Target, a peptidase A2 domain-containing protein from Flavobacteriaceae: MENKYNLGITYKGKIIPNGIPYLKVKIEGIKIPKELKFYENGIDAILDTGAVNSHFAPSFAKLIGVKPIRKEFGNYIVSGGVSENNVYNVDFNINGINNNFKEEFKELPYEFIFPIIFGNEFLIKCKSLNIDFTNKVYTLEL

Starting nanobody: QVQLVESGGGLVQAGGSLRLSCAASGSISNNFFVGWYRQAPGKQRELVAAIIGPDKLNYADSVKGRFTLSRDNAKNTVYLQMNSLKPEDTAVYYCNVIRRGDYWGQGTQVTVSS

Here is the predicted structure of the unmutated complex.
């Protein structure tokens, strides 16, 4: 049973046109490389209830240069089988949420257009996620 | 694995234009980073322009307003339109796609004469 954050914080955000909730993230202890300077004030991340783990896109993980803490095997439908994937453990902040987070992120075995995916490992530590498709907003209770 | 082939380089007078193409052997539409670098003789390779995520374009200060980066996902091709070329733009231009591996094309020479 994973611990809840239990912060008493209501975060309101917007969904992107595809209906996906997103956040801005600042990772501690790294310098944003010049190739990614648009992310100096927040790295794009999505919330994905279809993902068990939280993930980094491989190109993003390579560019930010964090060192993995271990490797894990995973079976991914879209990649057609078992792959060995780096696992990272990073401290980060979410823009608009006053809390220091530390979570594990698993390297995807395939390239992905967003740099960061928050999966159910993160979401189950929150109280609720409510998506309003009519108004194109979401509420995350932490 | 992806293979990248650059084309469109050549000799051009200052003030002229060239359009570089980078054809990929497979889909690059979901890549977080696709970019162009250049390397002049005796200098380090430098970033020229990149597409980051779905819609962010990053240009080196030296080329802003003169170069335009675009992508045609149906053709697995990235384009660099280079206008108002200067002799200091002379270099070998490389296409770069970063995934788990780091993939580069063979390069295409751009020479801008005075």
């Amino acid at each position: 049973m994973e611990n809840k954050y239990n912060l008493g914080i209501t975060y309101k955000g917007k969904i992107i046109p595809n209906g996906i909730p997103y956040l801005k993230v600042k990772i501690e202890g790294i310098k944003i490389p010049k190739e990614l300077k648009f992310y100096e004030n927040g790295i794009d991340a999505i919330l994905d209830t279809g993902a068990v783990n939280s993930h980094f896109a491989p190109s993003f993980a390579k560019l930010i240069g964090v060192k993995p803490i271990r490797k894990e095997f995973g079976n991914y439908i879209v990649s057609g089988g078992v792959s060995e994937n780096n696992v990272y453990n990073v401290d980060f902040n979410i823009n608009g949420i006053n809390n220091n987070f530390k979570e594990e992120f698993k390297e995807l075995p395939y390239e992905f257009i967003f740099p960061i995916i928050f999966g159910n490992e993160f979401l189950i530590k929150c109280k609720s996620l409510n998506i309003d498709f009519t108004n194109k907003v979401y509420t995350l209770e932490l | 694995q992806v293979q990248l082939v650059e084309s469109g380089g050549g000799l051009v007078q200052a003030g002229g234009s060239l359009r570089l193409s980078c054809a990929a052997s497979g889909s690059i539409s979901n890549n977080f980073f696709v970019g162009w670098y250049r390397q002049a003789p005796g200098k380090q390779r430098e970033l020229v322009a990149a597409i980051i995520g779905p819609d962010k374009l990053n240009y080196a200060d030296s080329v802003k307003g003169r170069f335009t980066l675009s992508r045609d996902n149906a053709k697995n091709t990235v384009y660099l339109q280079m206008n108002s070329l200067k002799p200091e733009d002379t270099a070998v231009y490389y296409c770069n796609v970063i995934r788990r591996g780091d993939y580069w094309g063979q390069g295409t020479q751009v020479t801008v004469s005075s």

The site combined a helical stretch of the target (Ser59, Phe60, Lys62, Leu63) with loops running from Lys34 to Tyr39 and from Glu111 to Pro115. The nanobody's CDR1 lay between these elements, with Asn30 hydrogen-bonded, backbone to backbone, to the target's Phe112 and Ile113. CDR2 touched both loops, and CDR3 rested against the helix. Numbering is sequential along each chain rather than following an antibody scheme. All structures and binding effects here were computed, and none was measured.

The first candidate, I52V with I98P, was predicted to strengthen binding. In CDR2, Val52 kept isoleucine's contact with the target's Tyr39 but no longer reached Leu36. In CDR3, Pro98 lay against the same target residues as Ile98 had: Ser59, Lys62 and Leu63. Nearby, the binder's Phe32 gave up Ser59 and Leu63 but gained a backbone hydrogen bond to the target's Phe112. Proline may have stiffened CDR3 in a useful shape, though the two replacements could not be separated. Both entered the running best.

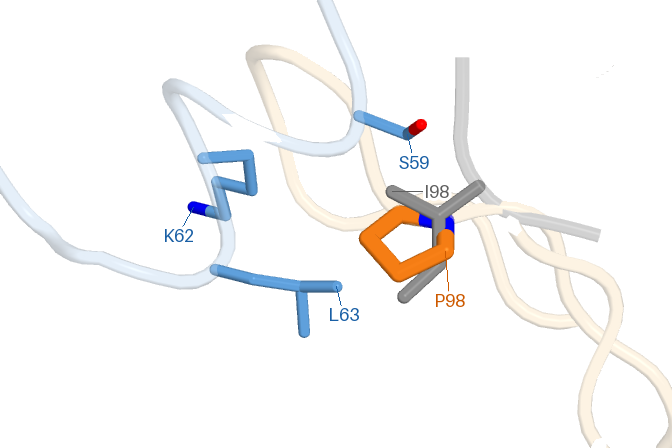
I98P beside the target's Ser59, Lys62 and Leu63, with the old side chain in gray, the new one in orange and target residues in blue. Throughout, dashed lines are the polar contacts of just the one model drawn; a bond that most other predictions lack is treated as absent in the text.

Combining F32L with P54L made the modelled interaction weaker. Phe32 in CDR1 had packed among the target's Leu36, Tyr39, Phe60, Ile113 and Pro115. Leucine lost Leu36, Ile113 and the backbone bond to Phe112, while Leu54 in CDR2 only grazed the Ile113 that proline had rested on. The smaller side chain at 32 probably filled this hydrophobic pocket less well. Neither replacement was kept.

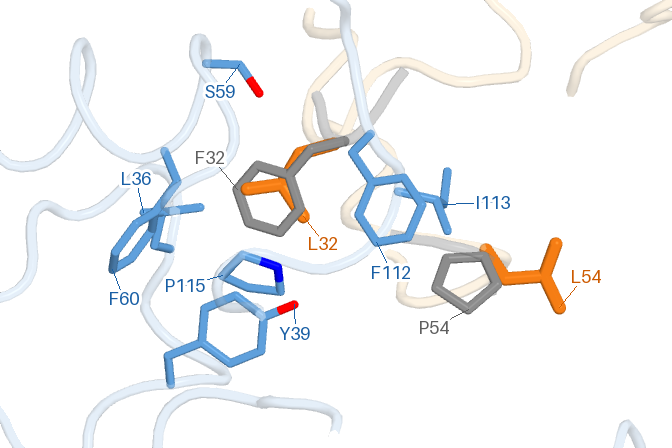
F32L and P54L with the target's Leu36, Tyr39, Phe60, Phe112, Ile113 and Pro115.

Two CDR2 replacements, P54V and N58Y, were together predicted to improve binding. Asn58 had hydrogen-bonded to the target's Lys37 and to the backbone of Lys34 and Glu35. Tyrosine gave up those bonds and packed against Lys34, Glu35 and Phe38, while Val54 hardly reached Ile113. A broad ring over the loop may have compensated for the lost polar contacts, although valine's share remained unknown. This became the running best.

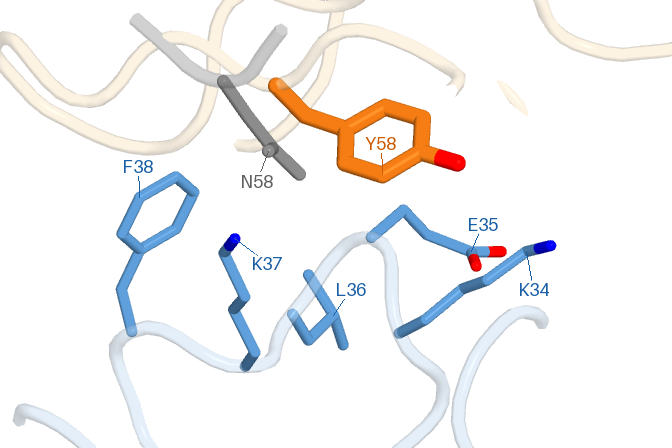
N58Y against the target loop from Lys34 to Phe38.

With V52F and P98Y, the modelled interaction became much weaker and the nanobody shifted on the target. Val52 had by then been touching the target's Leu36, Phe38 and Tyr39; phenylalanine exchanged Tyr39 for Leu63. Tyr98 left the helix and merely brushed the target's Glu111. The rings were plausibly too bulky for places that compact side chains had occupied, and both were dropped.

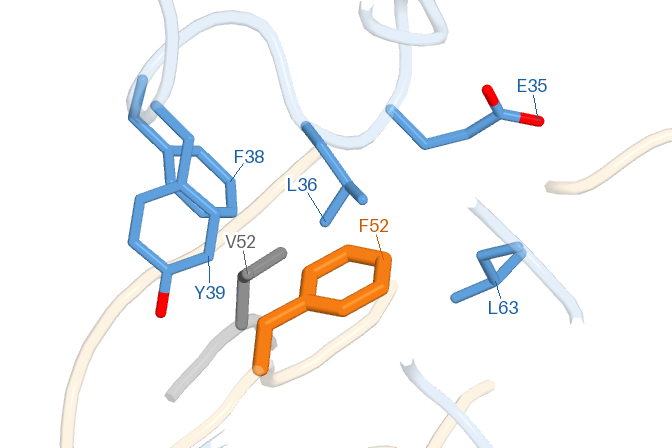
V52F among the target's Leu36, Phe38, Tyr39 and Leu63.

The candidate carrying F33Y and Y58N was predicted to impair binding severely. In CDR1, Phe33 had contacted the target's Glu35, Leu36 and Leu63, and tyrosine lost Leu36. Asn58 recovered its hydrogen bonds to the target backbone at Lys34 and Glu35. A hydroxyl beside the leucines may have been costly to bury, but this pair alone could not assign the blame. The running best stood.

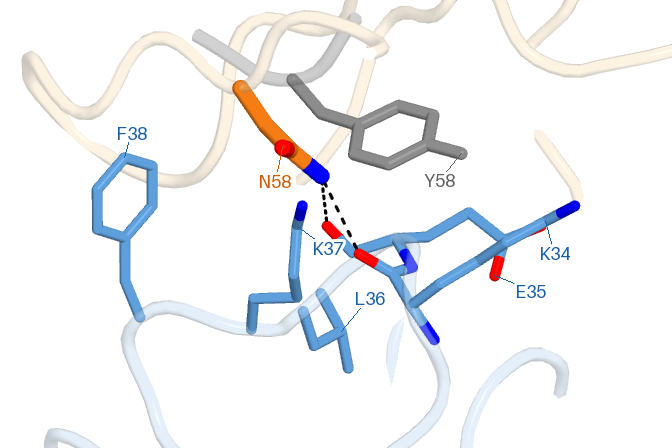
Y58N beside the target's Lys34, Glu35, Lys37 and Phe38.

S29P with D102K was also predicted to weaken binding greatly, and no reliable pose emerged. Ser29 in CDR1 had scarcely touched the target's Ile113, whereas Asp102 in CDR3 had formed a salt bridge with the target's Lys62. Lysine could have turned that attraction into repulsion, or proline could have distorted the backbone next to the binder's Asn30. Both were discarded.

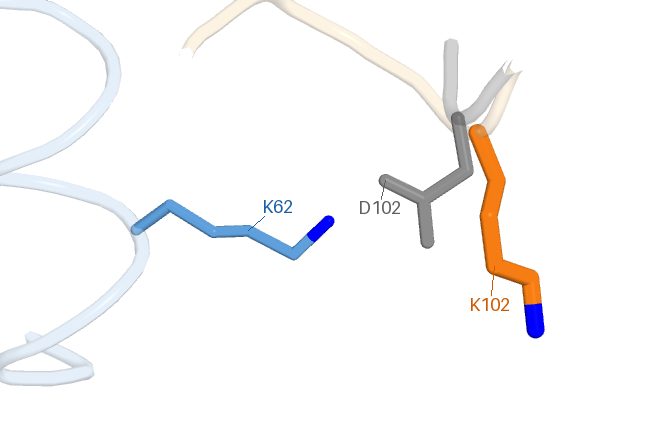
D102K near the target's Lys62, with the variant laid onto the earlier design's pose.

Pairing F32W with P98A left the modelled interaction far weaker. The nanobody took a different pose, in which Trp32 had no consistent contact with the target and Ala98, off the helix, only skimmed the target's Glu111. Tryptophan may have been too large for the pocket, and alanine offered neither proline's rigidity nor its surface. The pair was not retained.

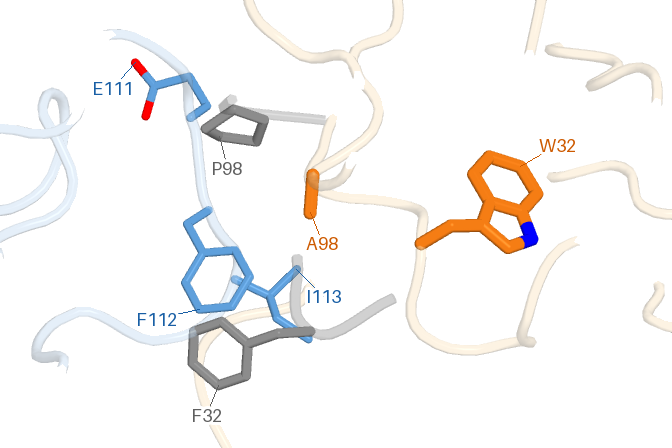
F32W and P98A near the target's Glu111, Phe112 and Ile113, with the old binder laid onto the new pose.

For G53L with Y58G, the prediction was a large loss of binding, without a dependable pose. Gly53 in CDR2 had sat at the edge of the target's Tyr39 and Ile113, where a side chain might crowd the interface or strain the binder's turn. Glycine at 58 meanwhile removed the ring that had covered the target's Lys34, Glu35 and Phe38. Either could have been responsible, and neither went forward.

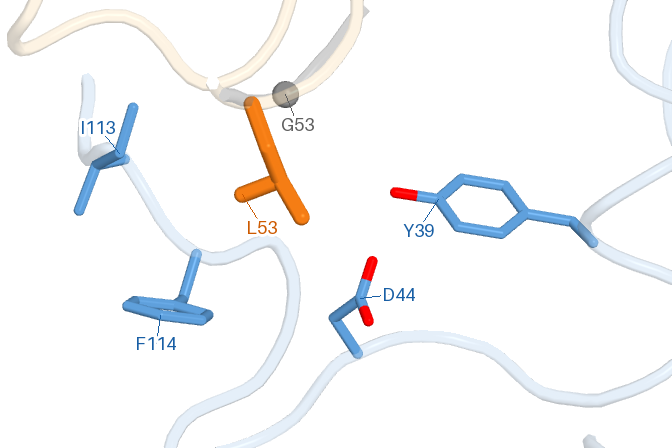
G53L near the target's Tyr39, Asp44, Ile113 and Phe114.

N31Q and F32W, both in CDR1, were predicted to impair binding sharply. Gln31 lay against the target's Glu111, as asparagine had. Trp32 stayed at the interface this time, but traded the target's Tyr39 and Pro115 for Ala57 and Leu63 and hydrogen-bonded to the backbone of Pro58. The binder's Pro98 lost its packing on Ser59 and Lys62. The larger ring seemed to fit only by rearranging its surroundings, and the candidate was set aside.

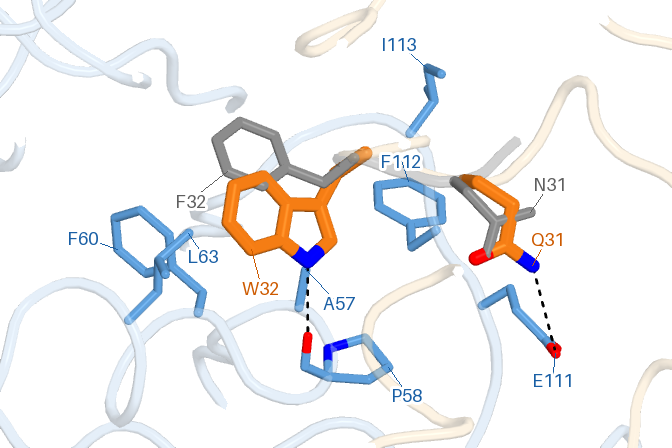
F32W and N31Q with the target's Ala57, Pro58, Phe60, Leu63, Glu111 and Ile113.

The modelled interaction got much weaker with N31D and F33Y. Asp31 still contacted the target's Glu111, but now brought a negative charge to an acidic neighbour. Tyr33 again lost the target's Leu36. That repeated loss cast suspicion on the added hydroxyl, though charge repulsion could also have contributed. The running best was unchanged.

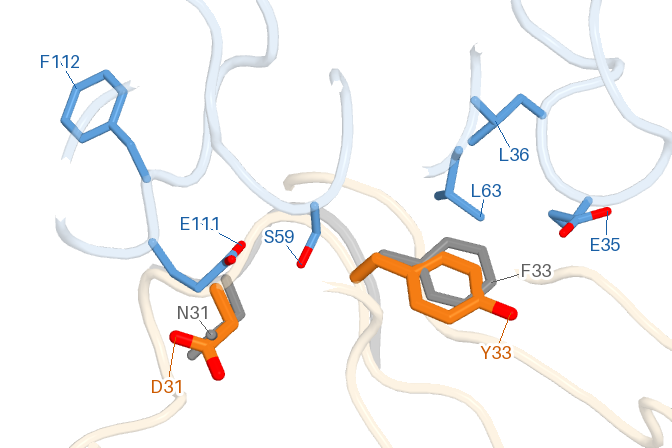
F33Y and N31D beside the target's Glu35, Leu36, Leu63 and Glu111.

Next came F32Y with G53D, which was predicted to weaken binding drastically and gave no trustworthy pose. In the previous arrangement, tyrosine would have carried a hydroxyl into the pocket lined by the target's Leu36, Phe60 and Pro115. Aspartate would have put a charge near the target's Tyr39 and Ile113, where glycine had needed almost no room. Both were plausible liabilities, and neither was adopted.

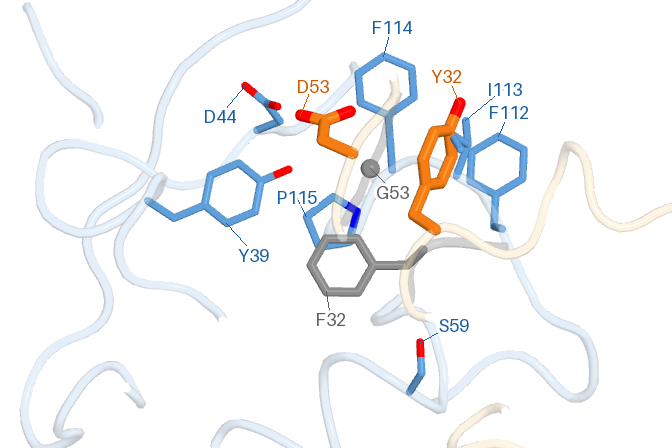
F32Y and G53D near the target's Tyr39, Asp44, Ile113 and Pro115, with the variant laid onto the earlier design's pose.

N31Y with Y58N left predicted binding about the same. Tyr31 took over the contact with the target's Glu111. Asn58 restored its hydrogen bonds to the target's Lys34, Glu35 and Lys37, and the binder's Lys56 formed a salt bridge with the target's Asp44, while also approaching the like-charged Lys24. Asparagine at 58 was therefore tolerable here, which pointed further toward Tyr33 in the earlier F33Y and Y58N loss. The running best kept its place.

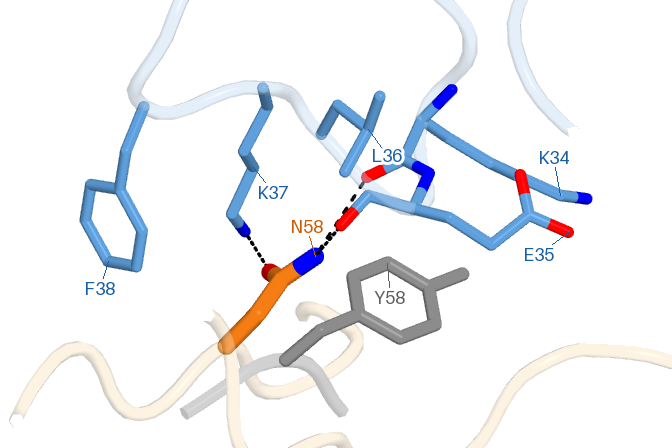
Y58N alongside the target's Lys34, Glu35, Lys37 and Phe38.

Introducing S29E and R99E was predicted to impair binding. Glu29, like serine, made only marginal contact with the target's Ile113. In CDR3, Arg99 had hydrogen-bonded through its backbone to the target's Lys62; Glu99 bonded to Ser59 instead and sat close to the target's Glu111. The salt bridge from the binder's Asp102 to Lys62 also disappeared. Repulsion between Glu99 and Glu111 was a likely cost, and both replacements were left behind.

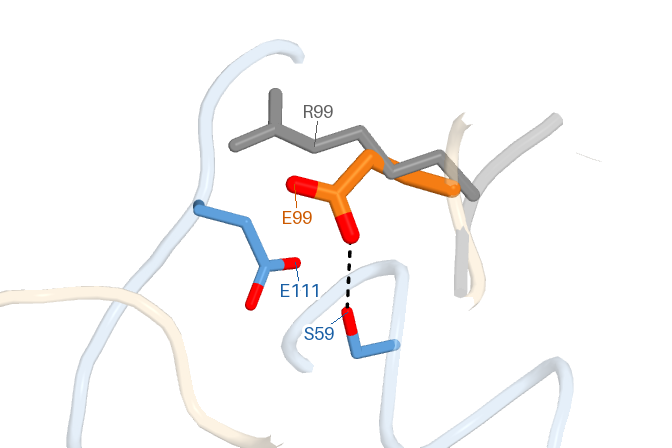
R99E with the target's Ser59 and Glu111.

When N31Y was combined with R99K, the modelled interaction got stronger. Tyr31 packed on the target's Glu111, while Lys99 lacked arginine's backbone bond and lay only loosely near the target's Ser59, Lys62 and Glu111. The binder's Asp102 lost its salt bridge here too, so that bridge appeared dispensable. The contacts did not explain the gain, although tyrosine offered more surface and lysine preserved a positive charge near Glu111. Both replacements joined the running best.

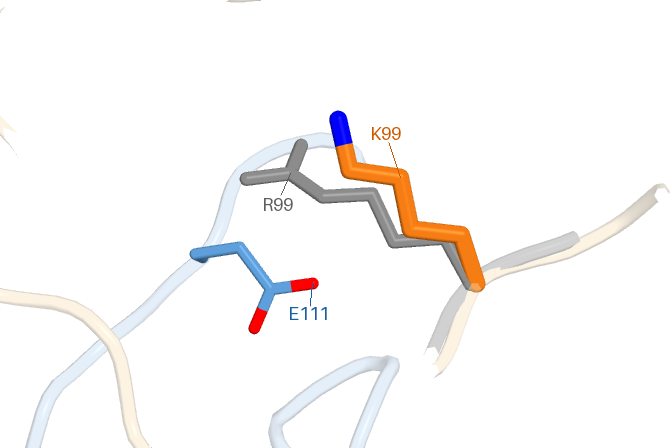
R99K near the target's Glu111.

P98L with R100N, both in CDR3, was predicted to weaken binding substantially. Leu98 kept the target's Ser59 and Leu63 but lost Lys62, and neither arginine nor asparagine at 100 held a lasting contact. Farther away, the binder's Phe33, Val54 and Tyr58 lost the target's Leu36, Phe114 and Phe38, respectively. Such scattered losses suggested that a change in CDR3, perhaps the removal of proline, had altered how the whole nanobody sat. The candidate was not kept.

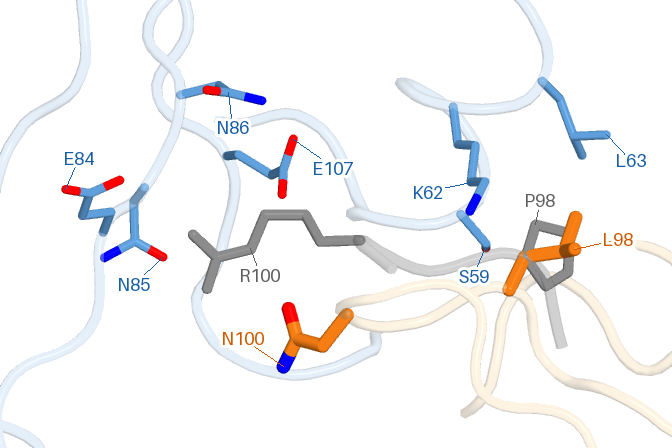
P98L and R100N with the target's Ser59, Lys62, Leu63, Glu84, Asn85 and Glu107.

With V52Y and Y58R in CDR2, the modelled interaction became far weaker. Tyr52 touched the target's Phe38 and Tyr39, just as valine had, while Arg58 retained Phe38 but lost Lys34 and Glu35. The binder's Phe32 also lost its backbone bond to the target's Phe112. A ring at 52 may again have wedged the surfaces apart, and arginine may have been poorly suited to a lysine-bearing loop. Neither was carried forward.

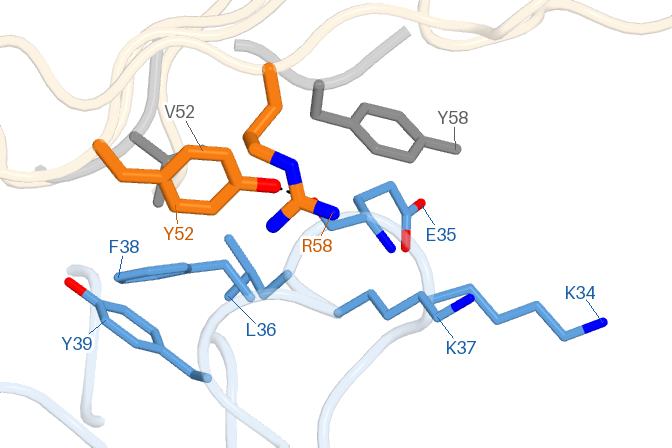
V52Y and Y58R beside the target's Lys34, Glu35, Phe38 and Tyr39.

The best design overall was thus the one produced by N31Y and R99K, which also carried I52V, P54V, N58Y and I98P. It was predicted to bind far more strongly than the starting nanobody, and its interface was modelled with confidence.

Final nanobody: QVQLVESGGGLVQAGGSLRLSCAASGSISNYFFVGWYRQAPGKQRELVAAIVGVDKLYYADSVKGRFTLSRDNAKNTVYLQMNSLKPEDTAVYYCNVPKRGDYWGQGTQVTVSS

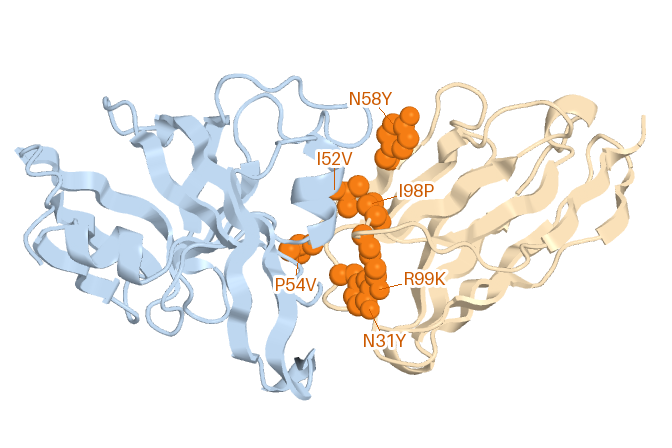
The whole final complex, with the target in pale blue, the binder in pale orange and side chains that differ from the start as orange spheres.

Because replacements always came in pairs, the preferences at individual positions remained inferences. The predictions favored a CDR1 anchored through the backbones of Asn30 and Phe32 to the target's Phe112 and Ile113, with phenylalanine at 32 among Leu36, Tyr39, Phe60 and Pro115, and another at 33 against Glu35, Leu36 and Leu63. Around that core they favored tyrosine at 31 on the target's Glu111, compact valines at 52 and 54 against Tyr39 and Phe114 respectively, and glycine at 53. Tyrosine at 58 suited the target's Lys34, Glu35 and Phe38, with asparagine a workable alternative. In CDR3, the preference was for proline at 98 against the helix and lysine at 99.

The predictions argued against resizing Phe32, adding hydroxyls to either central phenylalanine, placing aromatic rings at 52, adding a side chain at 53, or exchanging Pro98 for alanine, leucine or tyrosine. Glycine or arginine at 58, acidic residues facing the target's Glu111, and the pairing of proline at 29 with lysine at 102 likewise appeared only in candidates with weaker modelled binding.